# Side-chain swaps in a nanobody against UPF0102 protein DCF89_09415

The target is the Flavobacteriales UPF0102 protein DCF89_09415: MTRKSAHIAIGRKGEIIALEHLRRQGHEILTTNWRHGKGELDIVSTMDQFIIITEVKTRSDSKYGEPHEDVDNRKQELLEETAEAYVNENCIDLELRFDIISITLQPQLLIDHIEDAF

The starting nanobody, numbered sequentially along its chain: EVQLVESGGGLVQPGGSLRLSCAASGRTDNILAMGWYRQAPGKGRELVAGIVPIVDYKGYADSVKGRFTISRDNAKNTLYLQMNSLRPEDTAVYYCAFLRGLGGTVTWNDPDYWGQGTLVTVSS

Predicted structure:
């Protein structure tokens, strides 16, 4: 096993932490990194009769501003289109909800989960 | 619940070493992160070192980087802090703490479980 295979990039660590956080909150994970056209859904889960699309933002250092910075309107529209494609392809008749999870690892772990962010 | 018991504190000369242990008992399967904190006289409690096992992440306060090492032994359910090159300013009560990671915001400022602490005195 090479040292390269033991190293996990900061973004992947953030995704693992976000998935664990969602599971601890009661989410059932349906898929990750789901792509359709130009869009990508980071995490798709279900809880309380919602299909929940979670965007994960990860930073190695808190000095670059707040990790829960907004998702601009252009990206919001793309995520909404991509989420509609997901539910249509899977014949799901549940209401959509869009969440943001911001994760900072350095200097100290911080998870900030904003439900129904847009 | 989780119970945490620290040991290994004591009096040590500057430049010396100590190894702190934190024995955990109870339900530890739902713990997201673990850490060592210290509280010096007249100061607030501060995070010294933390570990997030699921991603093999270890973080340290700048004041202890290169001198302290956090580790754990999962089989013994024990968290360790190896403290080398100790200085008088490291004198404090050291606490271990565990975070479950529940709620909308998870931060080292609000751990779920605390030990009672172990005193470390660095003096000649």
């Amino acid at each position: 096993m090479t040292r390269k295979s033991a190293h996990i990039a900061i973004g992947r660590k953030g995704e693992i932490i976000a998935l664990e956080h969602l599971r601890r909150q009661g989410h059932e994970i349906l898929t990750t990194n789901w792509r359709h056209g130009k869009g990508e859904l980071d995490i798709v889960s279900t809880m309380d009769q919602f299909i929940i699309i979670t965007e994960v933002k990860t930073r190695s250092d808190s000095k670059y501003g707040e990790p829960h910075e907004d998702v601009d309107n252009r990206k919001q529209e793309l995520l909404e289109e991509t989420a509609e494609a997901y539910v249509n392809e899977n014949c799901i008749d549940l209401e959509l909800r869009f969440d943001i999870i911001s994760i900072t690892l350095q200097p100290q772990l911080l998870i900030d989960h904003i439900e129904d962010a847009f | 619940e989780v119970q945490l018991v620290e040991s290994g504190g004591g009096l040590v000369q500057p430049g010396g070493s100590l190894r702190l242990s934190c024995a955990a008992s109870g339900r530890t399967d739902n713990i997201l992160a673990m850490g060592w904190y210290r509280q010096a006289p007249g100061k607030g409690r501060e995070l010294v070192a933390g570990i997030v096992p699921i991603v093999d992440y270890k973080g340290y306060a700048d004041s202890v980087k290169g001198r302290f090492t956090i580790s754990r032994d999962n089989a013994k359910n024990t968290l360790y802090l190896q403290m080398n090159s100790l200085r008088p300013e490291d004198t404090a009560v050291y606490y271990c703490a565990f975070l479950r990671g529940l709620g909308g915001t998870v931060t080292w400022n609000d751990p779920d479980y605390w030990g009672q602490g172990t005193l470390v005195t660095v003096s000649s």

All structures here are modeled, and the binding effects estimated from them have not been tested experimentally.

## CDR1 and CDR3 at the target's helix and strand

The mutant L32F/G103D is predicted to impair binding severely, and the starting design remains the baseline. Binder Leu32 in CDR1 lies loosely against target Glu20, Arg24, Leu109 and Ile111, while Gly103 in CDR3 hydrogen-bonds through its backbone to target Gln25. The mutant cannot be placed reliably. Either added side chain could crowd the interface, but their effects cannot be separated.

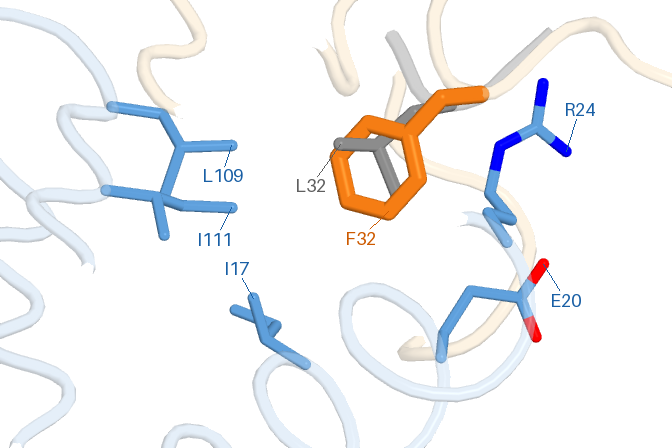
L32F near target Glu20, Arg24, Leu109 and Ile111, with the old side chain gray, the new one orange and target residues blue. Here and below, any dashes link polar atoms that lie close in one sampled model; the text counts only contacts that most of the models share.

R100K leaves predicted binding essentially unchanged and is not kept. This CDR3 residue hydrogen-bonds to target Arg24 through its backbone, which lysine supplies as well as arginine does.

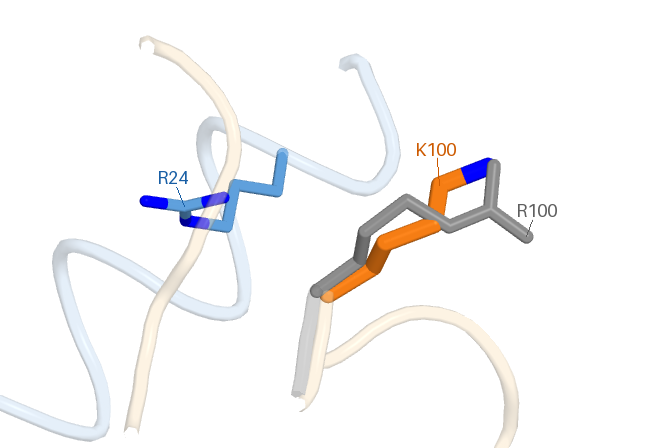
R100K beside target Arg24.

W108L is predicted to improve binding and becomes the baseline. In CDR3, Trp108 rests against target Gln108 and Leu109. Leucine keeps the Leu109 contact and adds a backbone-to-backbone hydrogen bond with it. Binder Thr107 now bonds to the Leu109 backbone and meets target Leu110, and binder Ile54 reaches target Ile17, although binder Tyr57 loses its bond to the target Leu105 backbone. The smaller side chain may let CDR3 settle along the target's strand.

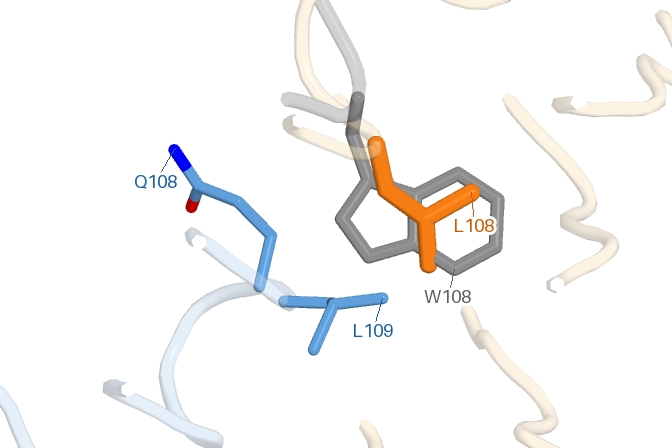
W108L beside target Gln108 and Leu109.

By the model, I31F/I54W is far less likely to bind than the baseline. CDR1 position 31 only grazes target Arg24 with either residue. In CDR2, Ile54 sits against Ile16, Ile17 and Glu20 on a target helix, whereas tryptophan leaves the isoleucines for Glu20 and Arg24. Binder Val55 also loses target Lys13, and Thr107 loses target Leu110. A poor fit of the bulky ring is plausible, though neither swap is isolated.

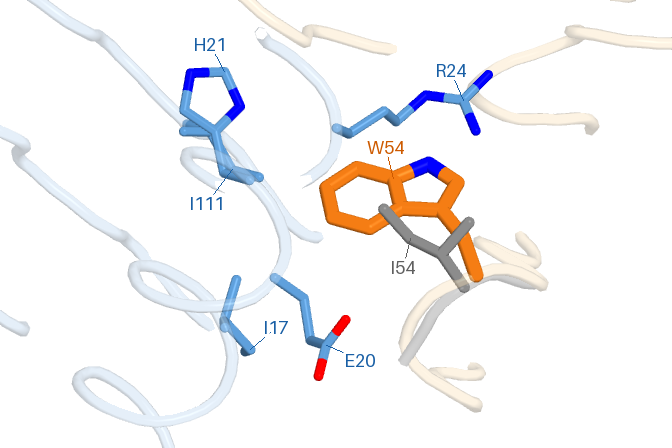
I54W near target Ile17, Glu20 and Arg24, with the old binder laid onto the new pose.

## CDR3 along the strand and its neighboring loops

A large loss of binding is predicted for T107V. Valine has nearly the shape of threonine and still contacts target Leu110, but has no hydroxyl to bond to the target Leu109 backbone. The backbone bond between binder Gly104 and target His113 also disappears, suggesting that the hydroxyl helps hold the whole loop against the strand.

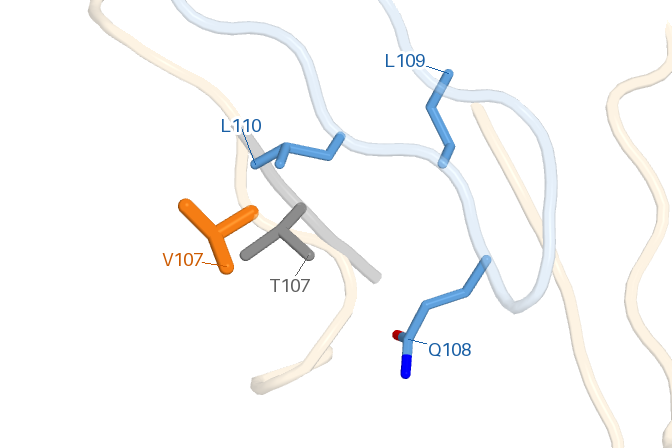
T107V beside target Gln108, Leu109 and Leu110.

L32N/T107V is likewise predicted to impair binding severely. It removes the same hydroxyl and puts a polar amide at binder position 32, near target Leu109 and Ile111. No dependable complex emerges. Because T107V is damaging alone, the contribution of Asn32 is unclear.

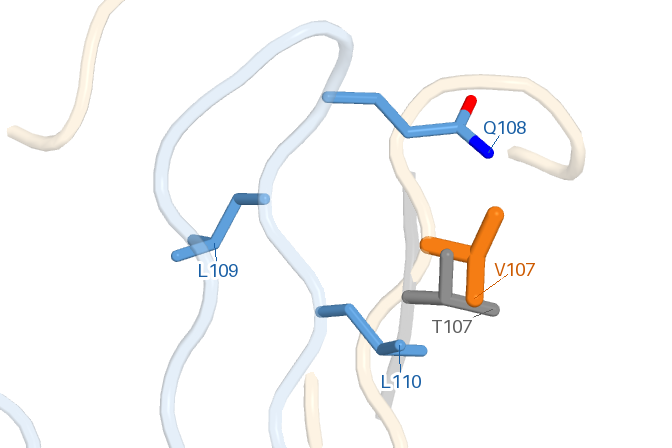
The T107V swap of L32N/T107V, with target Gln108, Leu109 and Leu110.

L108S makes the nanobody much less likely to bind, by the model. Binder Leu108 both lies against target Leu109 and pairs with its backbone, but the serine mutant has no well-defined placement. A small polar side chain probably offers too little surface to this hydrophobic neighbor.

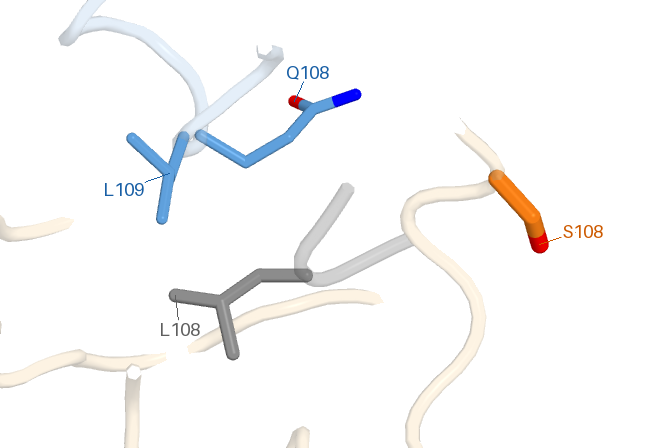
L108S near target Gln108 and Leu109, with the mutant laid onto the earlier design's pose.

L102D has little predicted effect on binding, so the baseline stands. Leu102 in CDR3 leans on target Arg24, while aspartate only brushes Arg24 and Gln25. It forms no salt bridge, so placing an opposite charge nearby is not enough here.

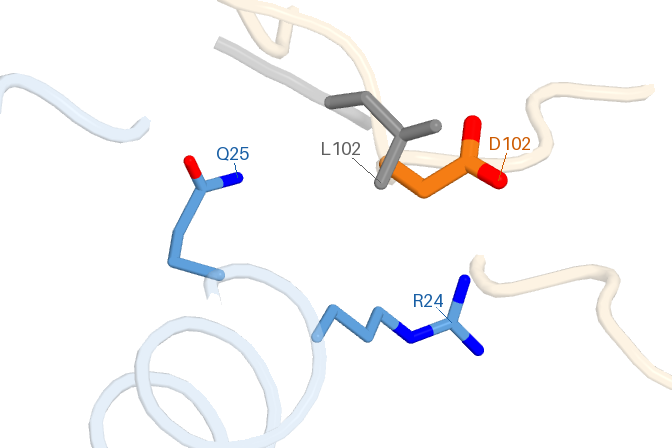
L102D beside target Arg24 and Gln25.

## CDR2 and CDR3 around the target's Leu105–Glu115 segment

Y57I is predicted to impair binding. Tyr57 in CDR2 contacts target Leu105 and hydrogen-bonds to target Gln106. Isoleucine retains Leu105 and reaches target Lys13 but cannot make that bond, and binder Leu108 loses its packing against target Leu109. The position appears to benefit from a polar group.

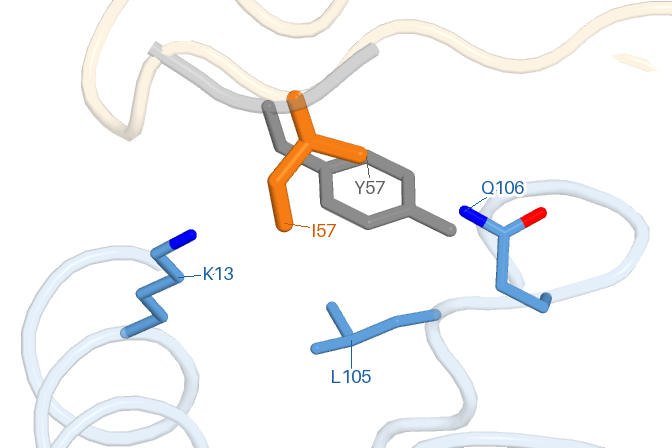
Y57I among target Lys13, Leu105 and Gln106.

The model rates L108F far less likely to bind. Phenylalanine contacts target Gln108 and Leu109, as tryptophan did, and the backbone bond to Leu109 is lost. Binder Thr107 gives up its hold on target Leu109 and Leu110, and Ile54 leaves target Ile17, while Tyr57 regains its bond to the target Leu105 backbone. In effect, the contact changes of W108L are reversed.

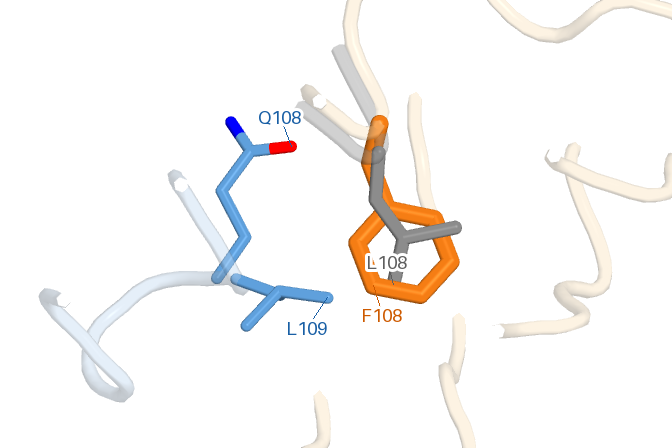
L108F beside target Gln108 and Leu109.

Y57E/G104R is predicted to improve binding and is carried forward as the baseline. Binder Glu57 preserves the contact with target Leu105 and the bond to Gln106, and adds a salt bridge to target Lys13. Binder Arg104 keeps glycine's backbone bond to target His113 while lying against target Glu115 and forming a salt bridge with it. Binder Asn30 and Lys58 gain hydrogen bonds to target Arg24 and Gln106, respectively, although Leu108 loses its packing against target Leu109. Charge complementarity probably helps, but neither swap can be credited alone.

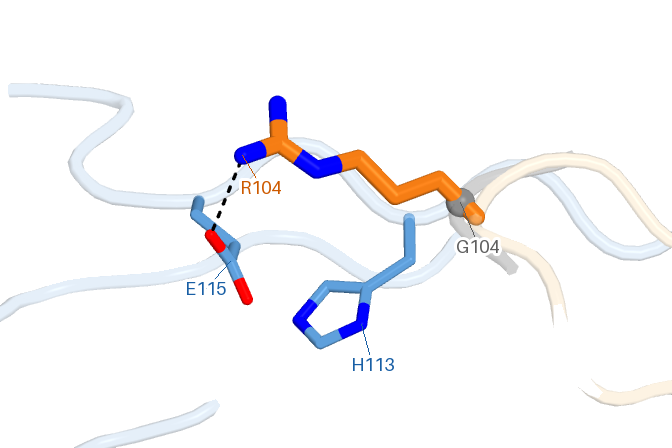
The G104R swap of Y57E/G104R, with target His113 and Glu115.

## The helix face and adjoining contacts

With I54T, the nanobody is less likely to bind, by the model. Binder Ile54 covers target Ile16, Ile17 and Glu20, whereas threonine makes only a glancing contact with Ile16. The smaller, more polar side chain probably leaves this largely hydrophobic patch exposed.

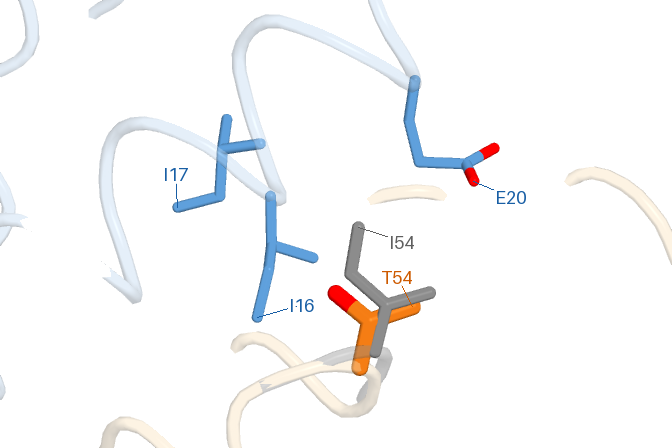
I54T opposite target Ile16, Ile17 and Glu20.

Binding is predicted to be greatly impaired by L32Y/G101F. In the baseline, binder Leu32 rests against target Leu109, and Gly101 in CDR3 skims target Arg24. With aromatic rings at both positions, the model finds no convincing arrangement. Crowding is a possible cause, at either site or both.

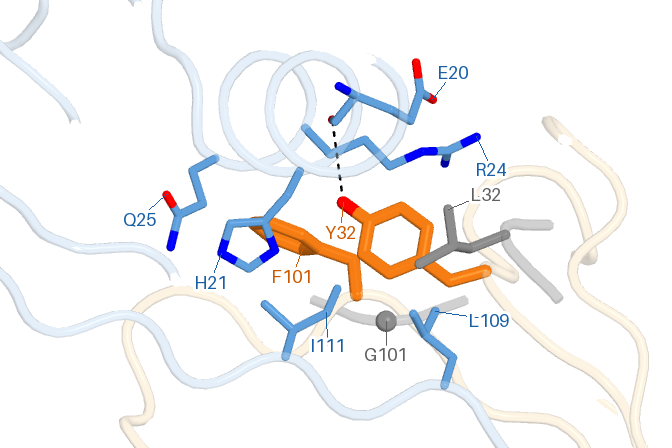
L32Y/G101F near target Glu20, His21, Arg24, Gln25, Leu109 and Ile111.

I54P is predicted to impair binding. Proline retains target Glu20 but loses Ile16 and Ile17. Contacts around target Arg24 also rearrange: bonds from binder Asn30 and Arg100 give way to a backbone bond from Ile31 and packing by Leu102. As with threonine, lost hydrophobic coverage is the likely cost.

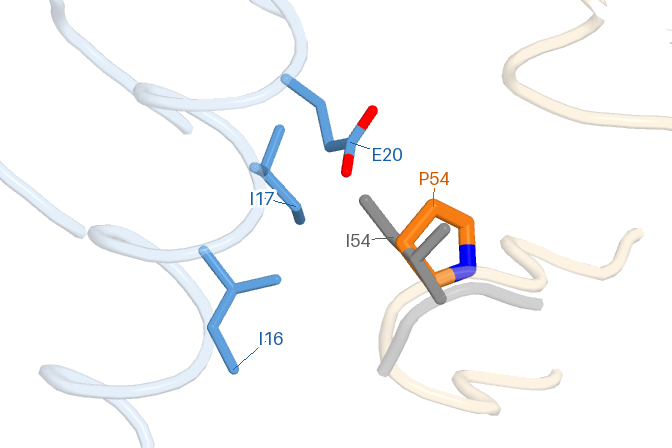
I54P opposite target Ile16, Ile17 and Glu20.

By the model, L108Y is more likely to bind, and it replaces the baseline. Tyrosine lies against target Gln108 and Leu109, giving up leucine's backbone bond. Binder Ile31 gains a backbone bond to target Arg24, while Asn30 loses its side-chain bond there, Leu32 loosens from target Leu109, and Gly103 releases target Gln25. These contacts do not explain the gain. Unlike with phenylalanine, binder Thr107 loses no contacts, but the two rings are tested on different baselines, so the difference cannot be assigned to tyrosine's hydroxyl.

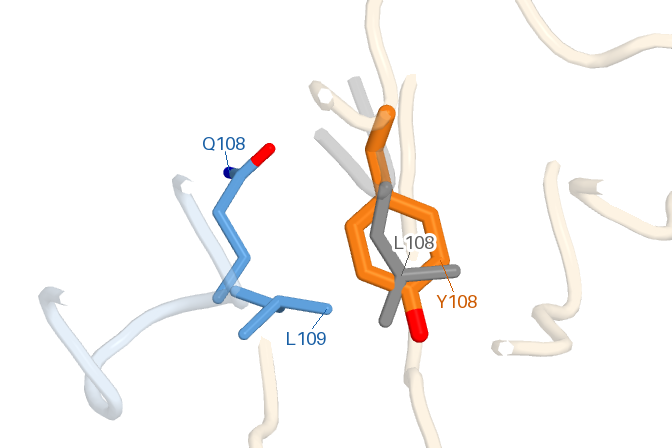
L108Y beside target Gln108 and Leu109.

K58M makes no appreciable difference to predicted binding and is not adopted. This CDR2 position bonds to target Gln106 through its backbone with either residue, so its charge seems to matter little.

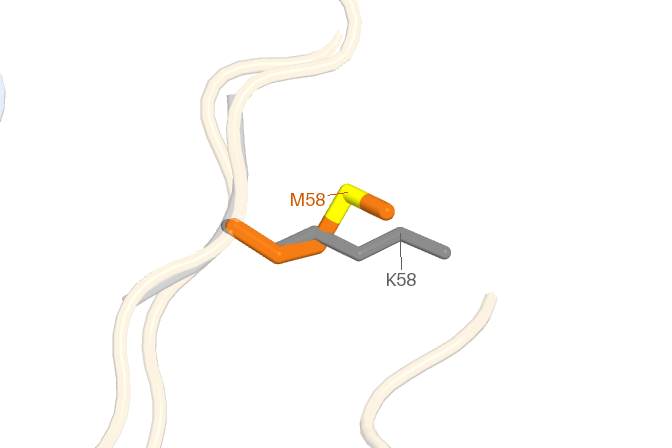
K58M on the binder, with no target residue close enough to be drawn.

L32A/A33D is predicted to impair binding strongly. In CDR1, alanine shrinks the light contacts of Leu32 to target Leu109 alone. Asp33 presses against Leu109, which Ala33 only approaches, and bonds to its backbone. The nanobody shifts: Asn30 meets target Arg24 with its side chain, but the backbone bonds from Asn30 and Ile31 to Arg24 break, and binder Val52 leaves target Ile17. The new contacts apparently fail to offset the displacement, and either swap may be responsible.

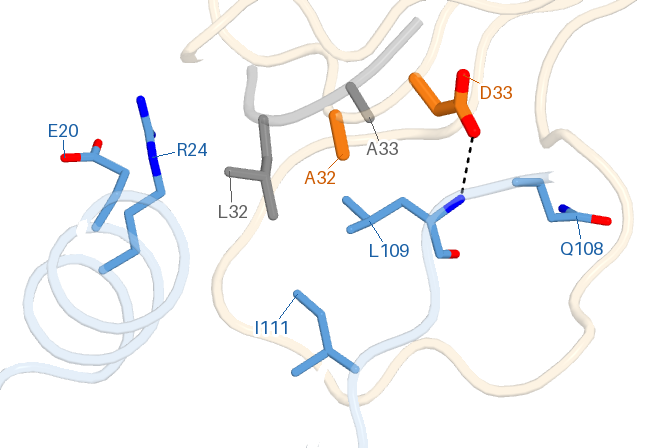
L32A/A33D near target Glu20, Arg24, Gln108, Leu109 and Ile111.

## The complete interface

The best design carries Y57E/G104R/W108Y relative to the start. It is predicted to bind far better, and its interface is modeled with confidence.

Final sequence: EVQLVESGGGLVQPGGSLRLSCAASGRTDNILAMGWYRQAPGKGRELVAGIVPIVDEKGYADSVKGRFTISRDNAKNTLYLQMNSLRPEDTAVYYCAFLRGLGRTVTYNDPDYWGQGTLVTVSS

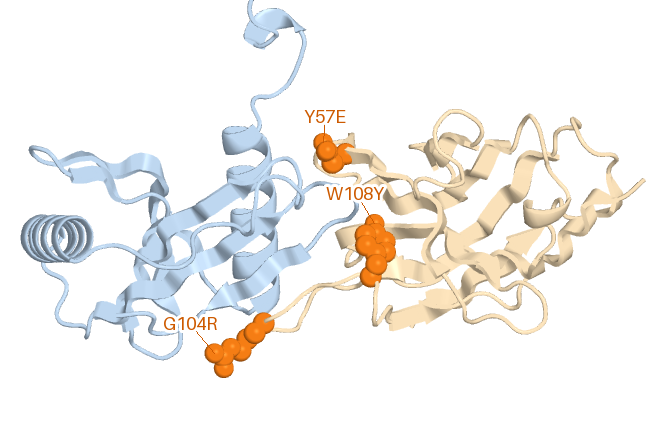
The final complex, with the target pale blue, the binder pale orange and the Y57E/G104R/W108Y side chains as orange spheres.

On the target's helix, the predictions favor hydrophobic coverage of Ile16 and Ile17 by binder Val52, Ile54 and Val55, with isoleucine preferred to threonine or proline at 54. Target Arg24 is held largely by binder backbone groups, and binder positions 58, 100 and 102 tolerate the swaps tried.

Along the target's strand, the predictions favor CDR3 backbone pairing with Ile111 and His113, a bond from binder Thr105 to target Asp112, and threonine's hydroxyl at binder position 107. Binder position 108 needs a substantial side chain against target Leu109, but size alone is a poor guide: leucine and tyrosine are favored in their respective baselines, while serine and phenylalanine fare badly. Binder Glu57 and Arg104 are favored as a pair, opposite target Lys13 and Glu115, although the final model shows Arg104 in contact with Glu115 without the salt bridge.

The predictions argue against a purely nonpolar side chain at binder position 57 or 107 and against uncovering the helix isoleucines. They also advise caution at binder Leu32, since every mutant that changes it fares far worse, though always alongside a second swap.